# A helical minibinder against a charged face of an archaeal RNA-processing protein

The chemical problem at this site was how to reach a few greasy side chains surrounded by charged ones. The target, an RNA-processing protein from a Euryarchaeota archaeon, presented a largely helical face where leucines and a tyrosine lay among lysines, arginines and glutamates.

Target sequence: MLYARISTERIGVLIGPEGATKDRLQKATGTRISVDSASGEVTIDHAEAQDPVLALKARDIVQAMARGFSEDRAFRLLDEDAYFEVLDIKDFAHSKNRVAQIRARLIGTRGKTRRLIEELTGVEVSVWGHTVALIGGTFEMAIAREAVFMLLRGSEHKTVYRFLERKRADLKVYQMGF

Starting binder, 71 residues: MDEKEWRKRDNAIAEKYDKKFDKIWEKYAKLGDKKGRLKELVEALKKMDKELTALAKQYHKDEGLPPIPDQ

Folding the sequences together gives this model.
């Protein structure tokens, strides 16, 4: 039995129209998923799952939707090389005002910072509440995670963008097998 | 130049390229050409890096600071 939690404002994303999203997730992973609407507790029964890796991915997909990813973006986690990570902004701040400042830096004007990280690395990025959630491949994830850490620590956006561009060359070399 | 002037010019370059990113996003908003959009974003980022580096090198020379290594 696996467990996750989702806020009441996000339960509708997990369930979907007429339960279609939850049904899709159960079928794709071979799991049975129950949601307690009052508490936001999600239970994932994997006793009859044929592939235990897919059962673990079911929990990650629920957590990704809880952290602000859409159905389609969260379901990328079914891909063989897709990993999920959640970073807590509160680990870098001692007050609500500081959390809000850091969150604003991560989003940037009209979401440009998040978009550039996504465009340059291929890693999906979601800022929800006090968390930053990432979905991507192992090598690209390491680059995107560092870019996010630089923002969390107070680096200027231009410094982060220069880092990302310089690391894209390393990504190309890695993908070529050098 | 002094540090105050360097910071002013550094910020102006950063703002110039931030606006260029907006124009690239607008240009490709209806085209669906993700590869072309990425190529233009990368070219803009490379140019920004070159301009910021060149400005920093001139500032270090003017102030007698340690030289900035070439890449």
């Amino acid at each position: 039995m696996l467990y996750a939690r989702i806020s009441t404002e996000r339960i509708g994303v997990l369930i979907g129209p007429e339960g279609a999203t939850k049904d899709r997730l159960q079928k794709a992973t071979g799991t049975r998923i129950s949601v307690d609407s009052a508490s936001g507790e999600v239970t994932i029964d994997h006793a009859e799952a044929q592939d235990p890796v897919l059962a673990l991915k079911a929990r990650d997909i629920v957590q990704a939707m809880a952290r602000g990813f859409s159905e389609d973006r969260a379901f990328r986690l079914l891909d063989e090389d897709a990993y999920f990570e959640v970073l807590d902004i509160k680990d870098f701040a001692h007050s609500k005002n500081r959390v809000a400042q850091i969150r604003a830096r991560l989003i940037g004007t009209r979401g440009k910072t998040r978009r550039l990280i996504e465009e340059l690395t291929g890693v999906e990025v979601s800022v929800w509440g006090h968390t930053v959630a990432l979905i991507g491949g192992t090598f690209e994830m390491a680059i995107a995670r560092e870019a996010v850490f630089m923002l969390l620590r107070g680096s200027e956006h231009k410094t982060v963008y220069r880092f990302l561009e310089r690391k894209r060359a390393d990504l190309k070399v890695y993908q070529m097998g050098f | 130049m002094d540090e105050k002037e360097w910071r002013k010019r550094d910020n102006a370059i950063a703002e110039k390229y931030d606006k260029k990113f907006d124009k690239i996003w607008e240009k490709y908003a209806k085209l669906g050409d993700k590869k072309g959009r990425l190529k233009e974003l990368v070219e803009a980022l490379k140019k920004m890096d070159k301009e910021l580096t060149a400005l920093a090198k001139q500032y270090h020379k003017d102030e007698g600071l340690p030289p900035i290594p070439d890449q």

The binder laid two helices across this face. The first ran past target Lys158, Tyr161, Lys112 and Leu116, and the second past Glu119, Leu120, Glu165 and Arg162. In each round, a script made an edit to the best design so far. All the structures, and every gain, loss or tie, were computational estimates rather than measurements.

## Around target Lys158 and Lys112

Let's talk about round 1, p.Leu52Met. It was predicted to help binding. On the binder's second helix, Leu52 had packed against target Arg162, and methionine kept that contact while also reaching Lys158. Its flexible, unbranched chain probably suited the hydrocarbon stems of these basic residues. An unfavorable approach between binder Asp10 and target Glu156 also disappeared. Met52 was carried forward.

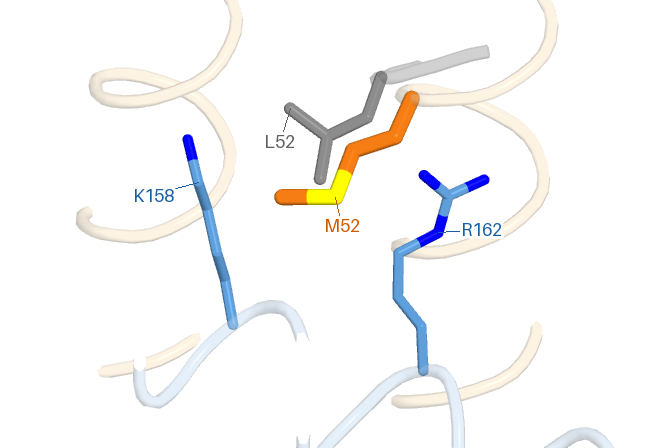
The p.Leu52Met edit beside target Lys158 and Arg162, with the old side chain gray, the new one orange and target residues blue. Each close-up shows one of several predicted models, with close polar atoms joined by dashes; the text follows the consensus of the predictions, so the two can differ.

Computed for round 2, p.Asp18Asn: far weaker binding. Asp18, on the binder's first helix, had packed against target Lys112 and formed a salt bridge with it. The variant could not be placed confidently on the target. Asparagine has nearly the same shape without the charge, so I suspected that the charge mattered. Asp18 stayed.

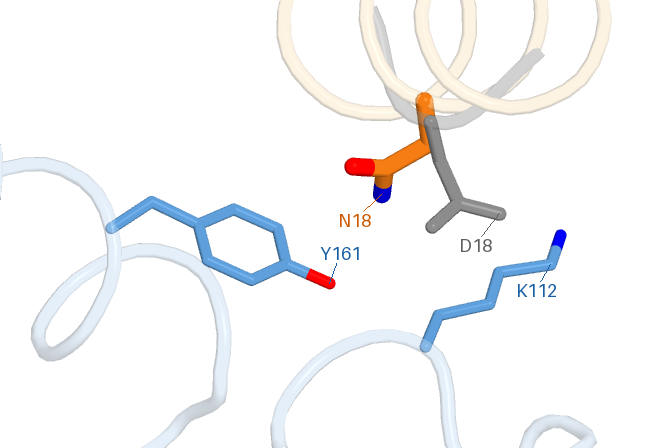
The p.Asp18Asn variant laid onto the earlier pose, with target Lys112 and Tyr161.

Flagging round 3, p.Asn11Phe — predicted to be far looser than the best design so far. Asn11, early in the binder's first helix, had hydrogen-bonded to target Lys158. Phenylalanine cannot make that bond, and its bulk may also have been awkward, though no reliable pose emerged to distinguish these explanations. The edit was dropped.

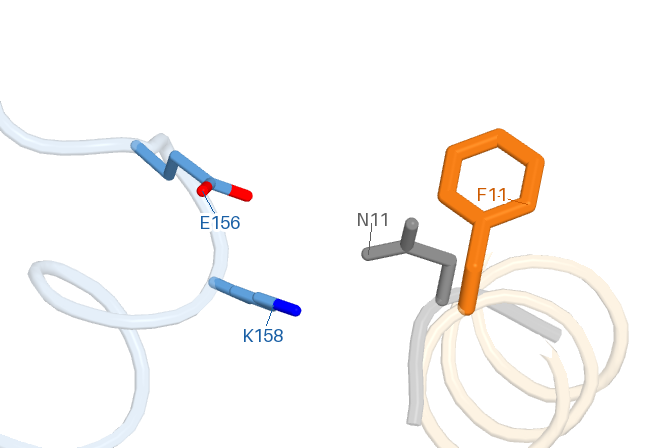
The p.Asn11Phe variant laid onto the earlier pose, with target Glu156 and Lys158.

Let's talk about round 4, p.Asp18Lys. It hurt predicted binding severely, leaving no trustworthy pose. The edit put a positive charge where the binder's aspartate had paired with target Lys112, presumably turning attraction into repulsion. Asp18 was again retained.

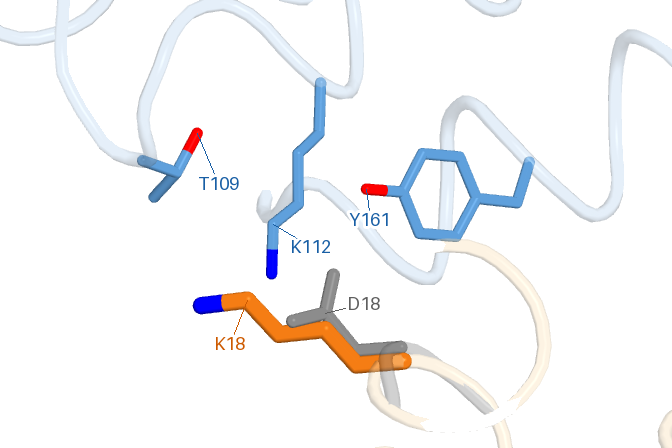
The p.Asp18Lys variant laid onto the earlier pose, with target Thr109, Lys112 and Tyr161.

## The second helix over target Leu120

Computed for round 5, p.Leu45Ile: essentially unaltered binding. Binder Leu45 and its isoleucine replacement both packed against target Leu120, Tyr161 and Glu165, so this spot seemed to accept either branching pattern. Small shifts elsewhere, including a salt bridge from binder Asp22 to target Arg110 and the return of binder Asp10 toward target Glu156, brought no net benefit. Leucine stayed.

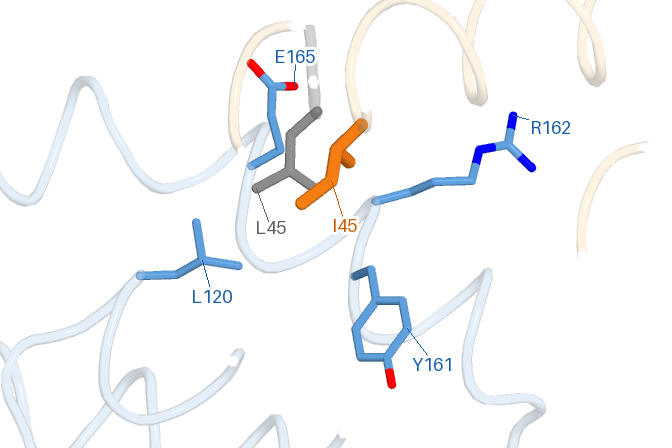
The p.Leu45Ile edit with target Leu120, Tyr161, Arg162 and Glu165.

Flagging round 6, p.Leu38Ala — expected to be far looser than the best design so far. Binder Leu38 had only grazed target Glu119, Leu120 and Arg168, yet the alanine variant had no dependable pose. Such light contacts did not explain the loss. Perhaps a longer side chain helped support the binder's own helices. The edit was discarded.

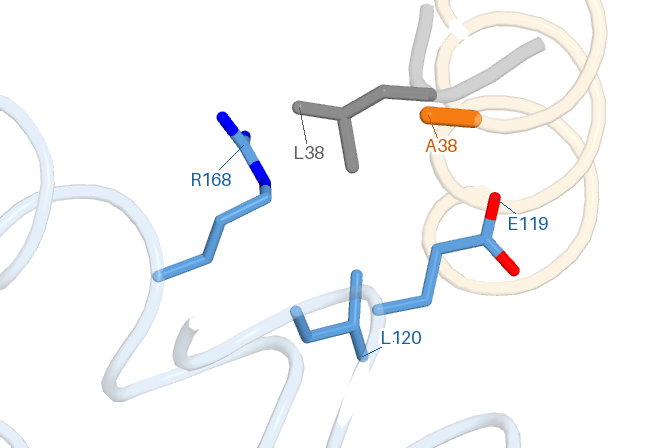
The p.Leu38Ala edit with target Glu119, Leu120 and Arg168.

## Along target His157 to Arg166

Let's talk about round 7, p.Ala14Phe. It helped greatly in the prediction. Ala14, on the binder's first helix, had touched only target Lys158, whereas the ring packed against His157, Lys158 and Tyr161, apparently filling space that a methyl group left empty. Binder Asp18 also gained a backbone hydrogen bond with target Lys112, and binder Asp22 a salt bridge to Arg110. Phe14 joined Met52 in the best design so far.

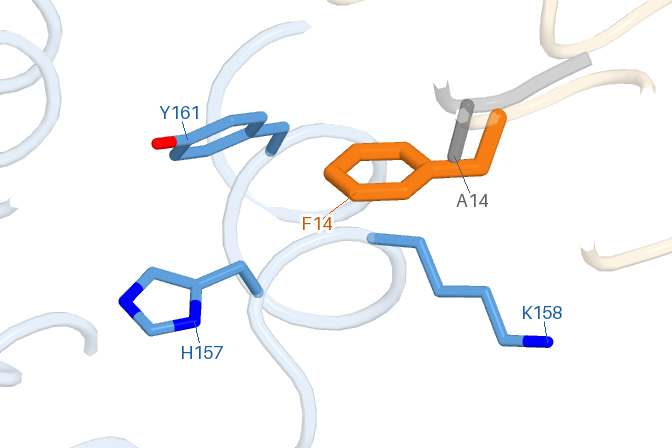
The p.Ala14Phe edit with target His157, Lys158 and Tyr161.

Computed for round 8, p.Asp49Tyr: weaker binding. On the binder's second helix, Asp49 had formed salt bridges with target Arg162 and Arg166, despite lying near the like-charged Glu165. Tyrosine instead packed on Tyr161 and Arg162 and hydrogen-bonded to the target backbone at Lys158 and Arg162. Meanwhile, binder Phe14, Phe21 and Met52 each lost some packing. The ring seemingly could not repay the lost charge pairing and the disturbance to its neighbors, and Asp49 remained.

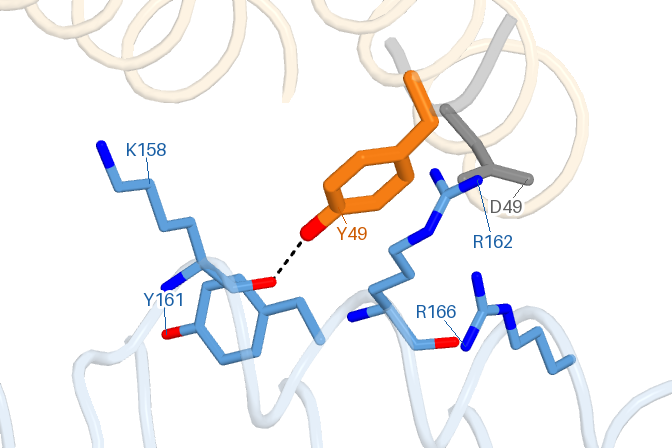
The p.Asp49Tyr edit with target Lys158, Tyr161, Arg162 and Arg166.

Flagging round 9, p.Met52Asn — modelled as far looser than the best design so far. Binder Met52 had lain against target Lys158 and Arg162, but the short, polar asparagine merely brushed Lys158. Hydrogen bonds from binder Asn11 to Lys158, Thr53 to Arg162 and Asp18 to Lys112 vanished too. Together with round 1, this suggested a need for nonpolar reach. Methionine was kept.

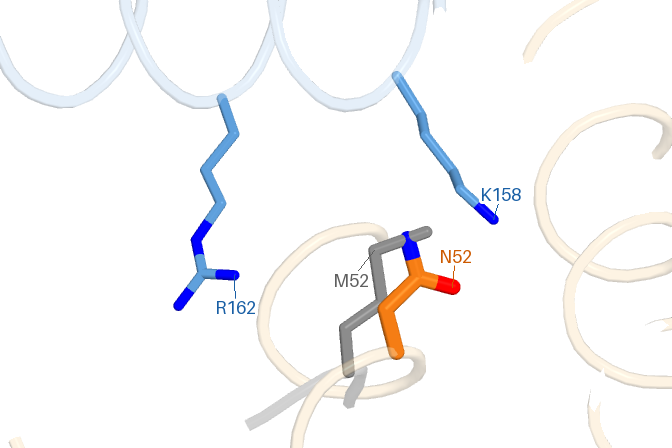
The p.Met52Asn edit with target Lys158 and Arg162.

## The patch around target Leu116

Let's talk about round 10, p.Phe21Tyr. It made no real difference to predicted binding. Either ring, projecting from the binder's first helix, packed against target Tyr161. The added hydroxyl found no partner on the target and was apparently just tolerated. Phe21 stayed.

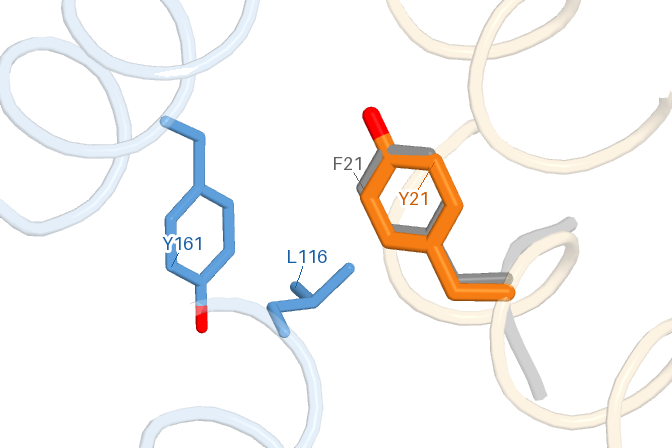
The p.Phe21Tyr edit with target Leu116 and Tyr161.

Computed for round 11, p.Leu41Lys: much weaker binding, with no convincing pose. Leu41, on the binder's second helix, had made only glancing contact with target Leu116 and Glu119. Although a lysine might have paired with that glutamate, I suspected that its charge fitted poorly in a snug, nonpolar spot. The edit was rejected.

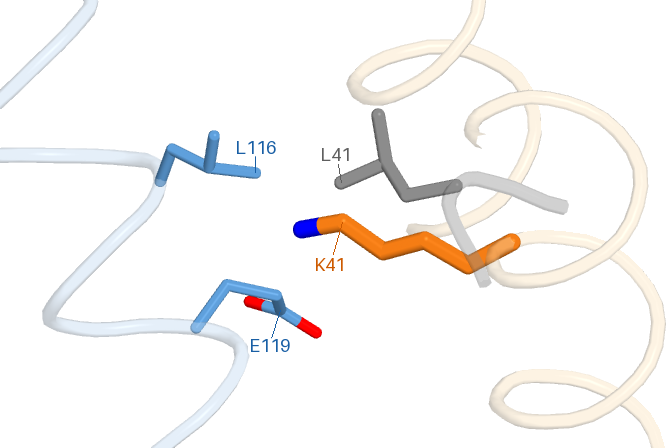
The p.Leu41Lys edit with target Leu116 and Glu119.

Flagging round 12, p.Trp25Phe — predicted to be tighter than the best design so far. Trp25, on the binder's first helix, had packed against target Lys112, Arg115 and Leu116 and hydrogen-bonded to Glu119. Phenylalanine kept only the packing on Arg115 and Leu116. However, binder Leu41 now settled against Leu116, and binder Asp22 took over from Asp18 in packing on Lys112. The smaller ring may have let its neighbors seat better. Phe25 was carried forward.

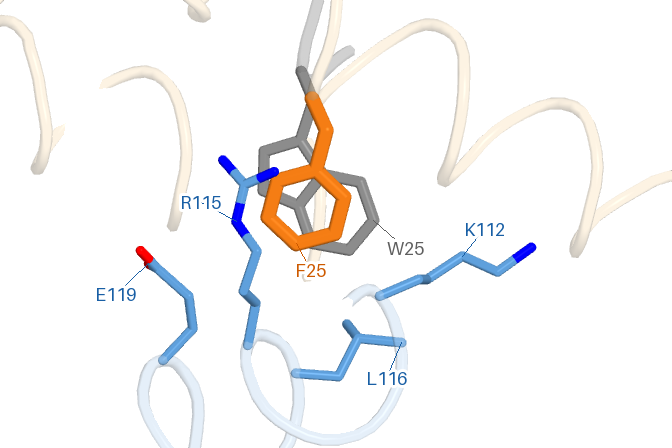
The p.Trp25Phe edit with target Lys112, Arg115, Leu116 and Glu119.

Let's talk about round 13, p.Leu41Tyr. It was computed to hurt binding badly. Binder Leu41 by then packed against target Leu116 and Glu119, and with tyrosine no credible complex emerged. Like lysine, tyrosine is longer than leucine and ends in a polar group, so both results suggested a space suited to something compact and nonpolar. Leucine remained.

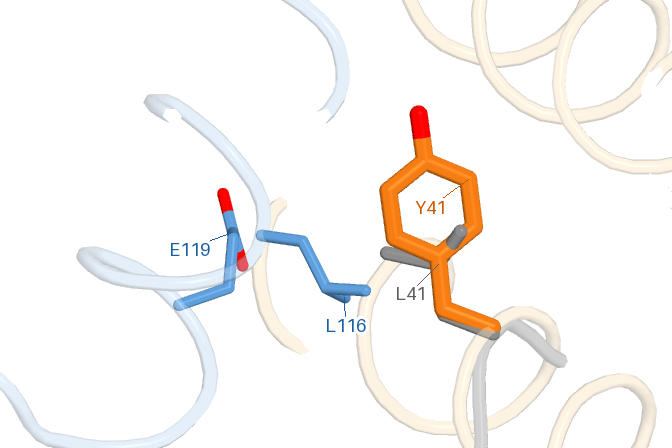
The p.Leu41Tyr edit with target Leu116 and Glu119.

## The rim at target Arg168 and Glu119

Computed for round 14, p.Val42Glu: about the same binding. Binder Val42 had packed on target Arg168. Glutamate preserved that contact and added salt bridges to Arg168 and Lys172, while binder Asp49 replaced Lys46 against target Glu165. Exposed ion pairs often barely repay the cost of displacing water, which may explain the tie. Val42 stayed.

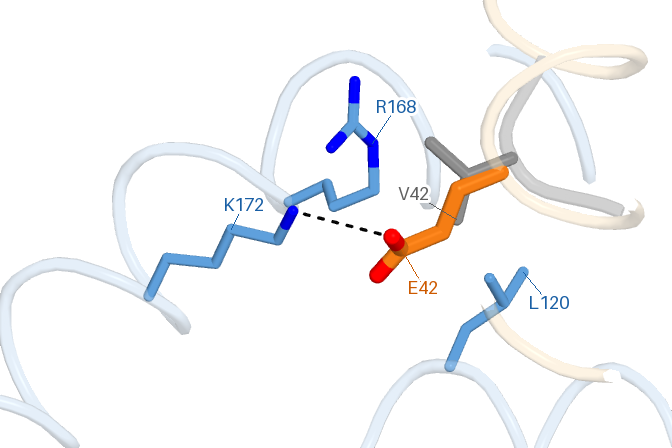
The p.Val42Glu edit with target Leu120, Arg168 and Lys172.

Flagging round 15, p.Leu38Lys — probably indistinguishable from the best design so far, by prediction. Where binder Leu38 had skimmed the target, lysine packed on Glu119 and made a backbone hydrogen bond with it, while binder Arg37 lost its packing there. Given the alanine result, side-chain length seemed to matter more here than being nonpolar throughout. The edit was not adopted.

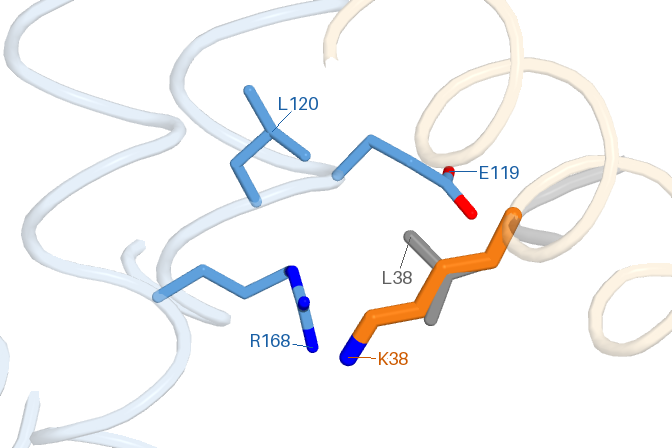
The p.Leu38Lys edit with target Glu119, Leu120 and Arg168.

## Facing target Lys112

Let's talk about round 16, p.Asp18Lys, now alongside Phe14 and Phe25. It again hurt predicted binding severely and left the pose unresolved. Binder Asp18 had still been salt-bridged to target Lys112, and the improvements elsewhere evidently could not offset reversing its charge. The aspartate stayed.

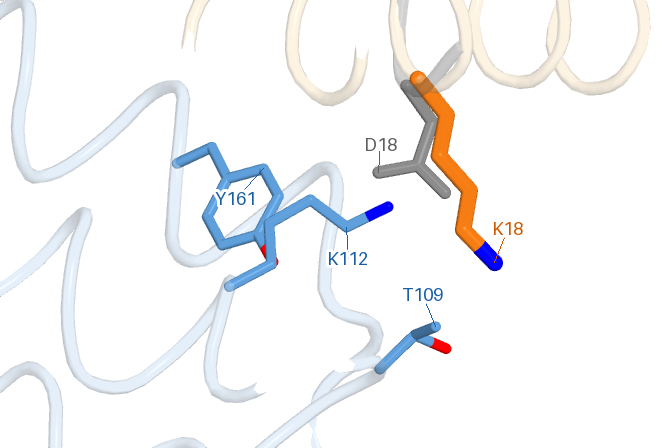
The p.Asp18Lys variant laid onto the earlier pose, with target Thr109, Lys112 and Tyr161.

Computed for round 17, p.Asp18Met: weaker binding. Methionine gave up the salt bridge but made a backbone hydrogen bond with target Lys112 and packed on Tyr161. Binder Phe21 lost its own contact with Tyr161, and binder Asp22 its packing on Lys112. Methionine's nonpolar contact may explain why it fared less badly than asparagine or lysine, but nothing tried matched the acid, which was retained.

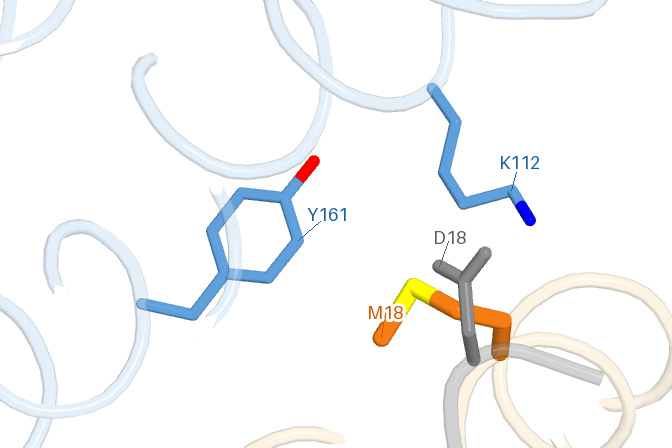
The p.Asp18Met edit with target Lys112 and Tyr161.

## The whole interface

The best design overall came from round 12 and carried p.Leu52Met, p.Ala14Phe and p.Trp25Phe. It was predicted to bind far better than the starting design, with a confidently modelled interface.

Final binder: MDEKEWRKRDNAIFEKYDKKFDKIFEKYAKLGDKKGRLKELVEALKKMDKEMTALAKQYHKDEGLPPIPDQ

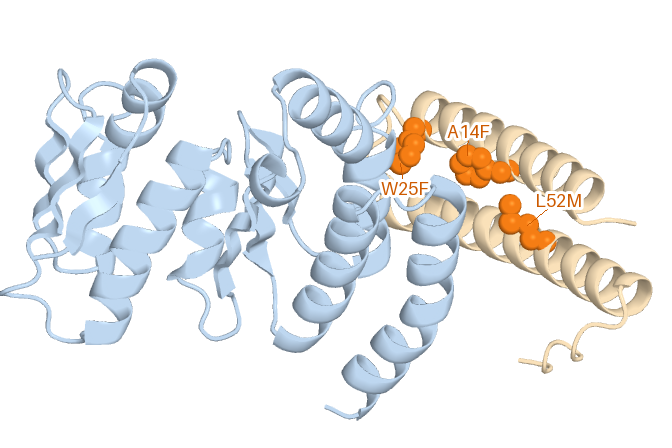
The final complex, with the target pale blue, the binder pale orange and side chains that differ from the start as orange spheres.

The predictions favored well-fitted nonpolar side chains on both binder helices. Phenylalanine at 14, against target His157, Lys158 and Tyr161, gave the largest gain. Position 21 accepted phenylalanine or tyrosine against Tyr161, while 25 preferred phenylalanine to tryptophan over Arg115 and Leu116. Position 41 favored leucine against Leu116, 45 took leucine or isoleucine against Leu120, and 52 did best with methionine along Lys158 and Arg162.

Around that packing, the models favored binder Asp18 paired with target Lys112, Asp49 with Arg162 and Arg166, and Asn11 with Lys158. Binder Asp10, Asp22, Arg37 and Thr53 also made polar contacts but were never edited. The rim was more permissive, accepting valine or glutamate at 42 and leucine or lysine at 38.

The predictions argued against removing or reversing the negative charge at binder position 18, putting the tested rings at 11 or 49, placing long, polar-tipped side chains at 41, and shortening 38 or 52. They favored filling open space while preserving the existing charge pairs, since extra contacts alone did not guarantee a better design.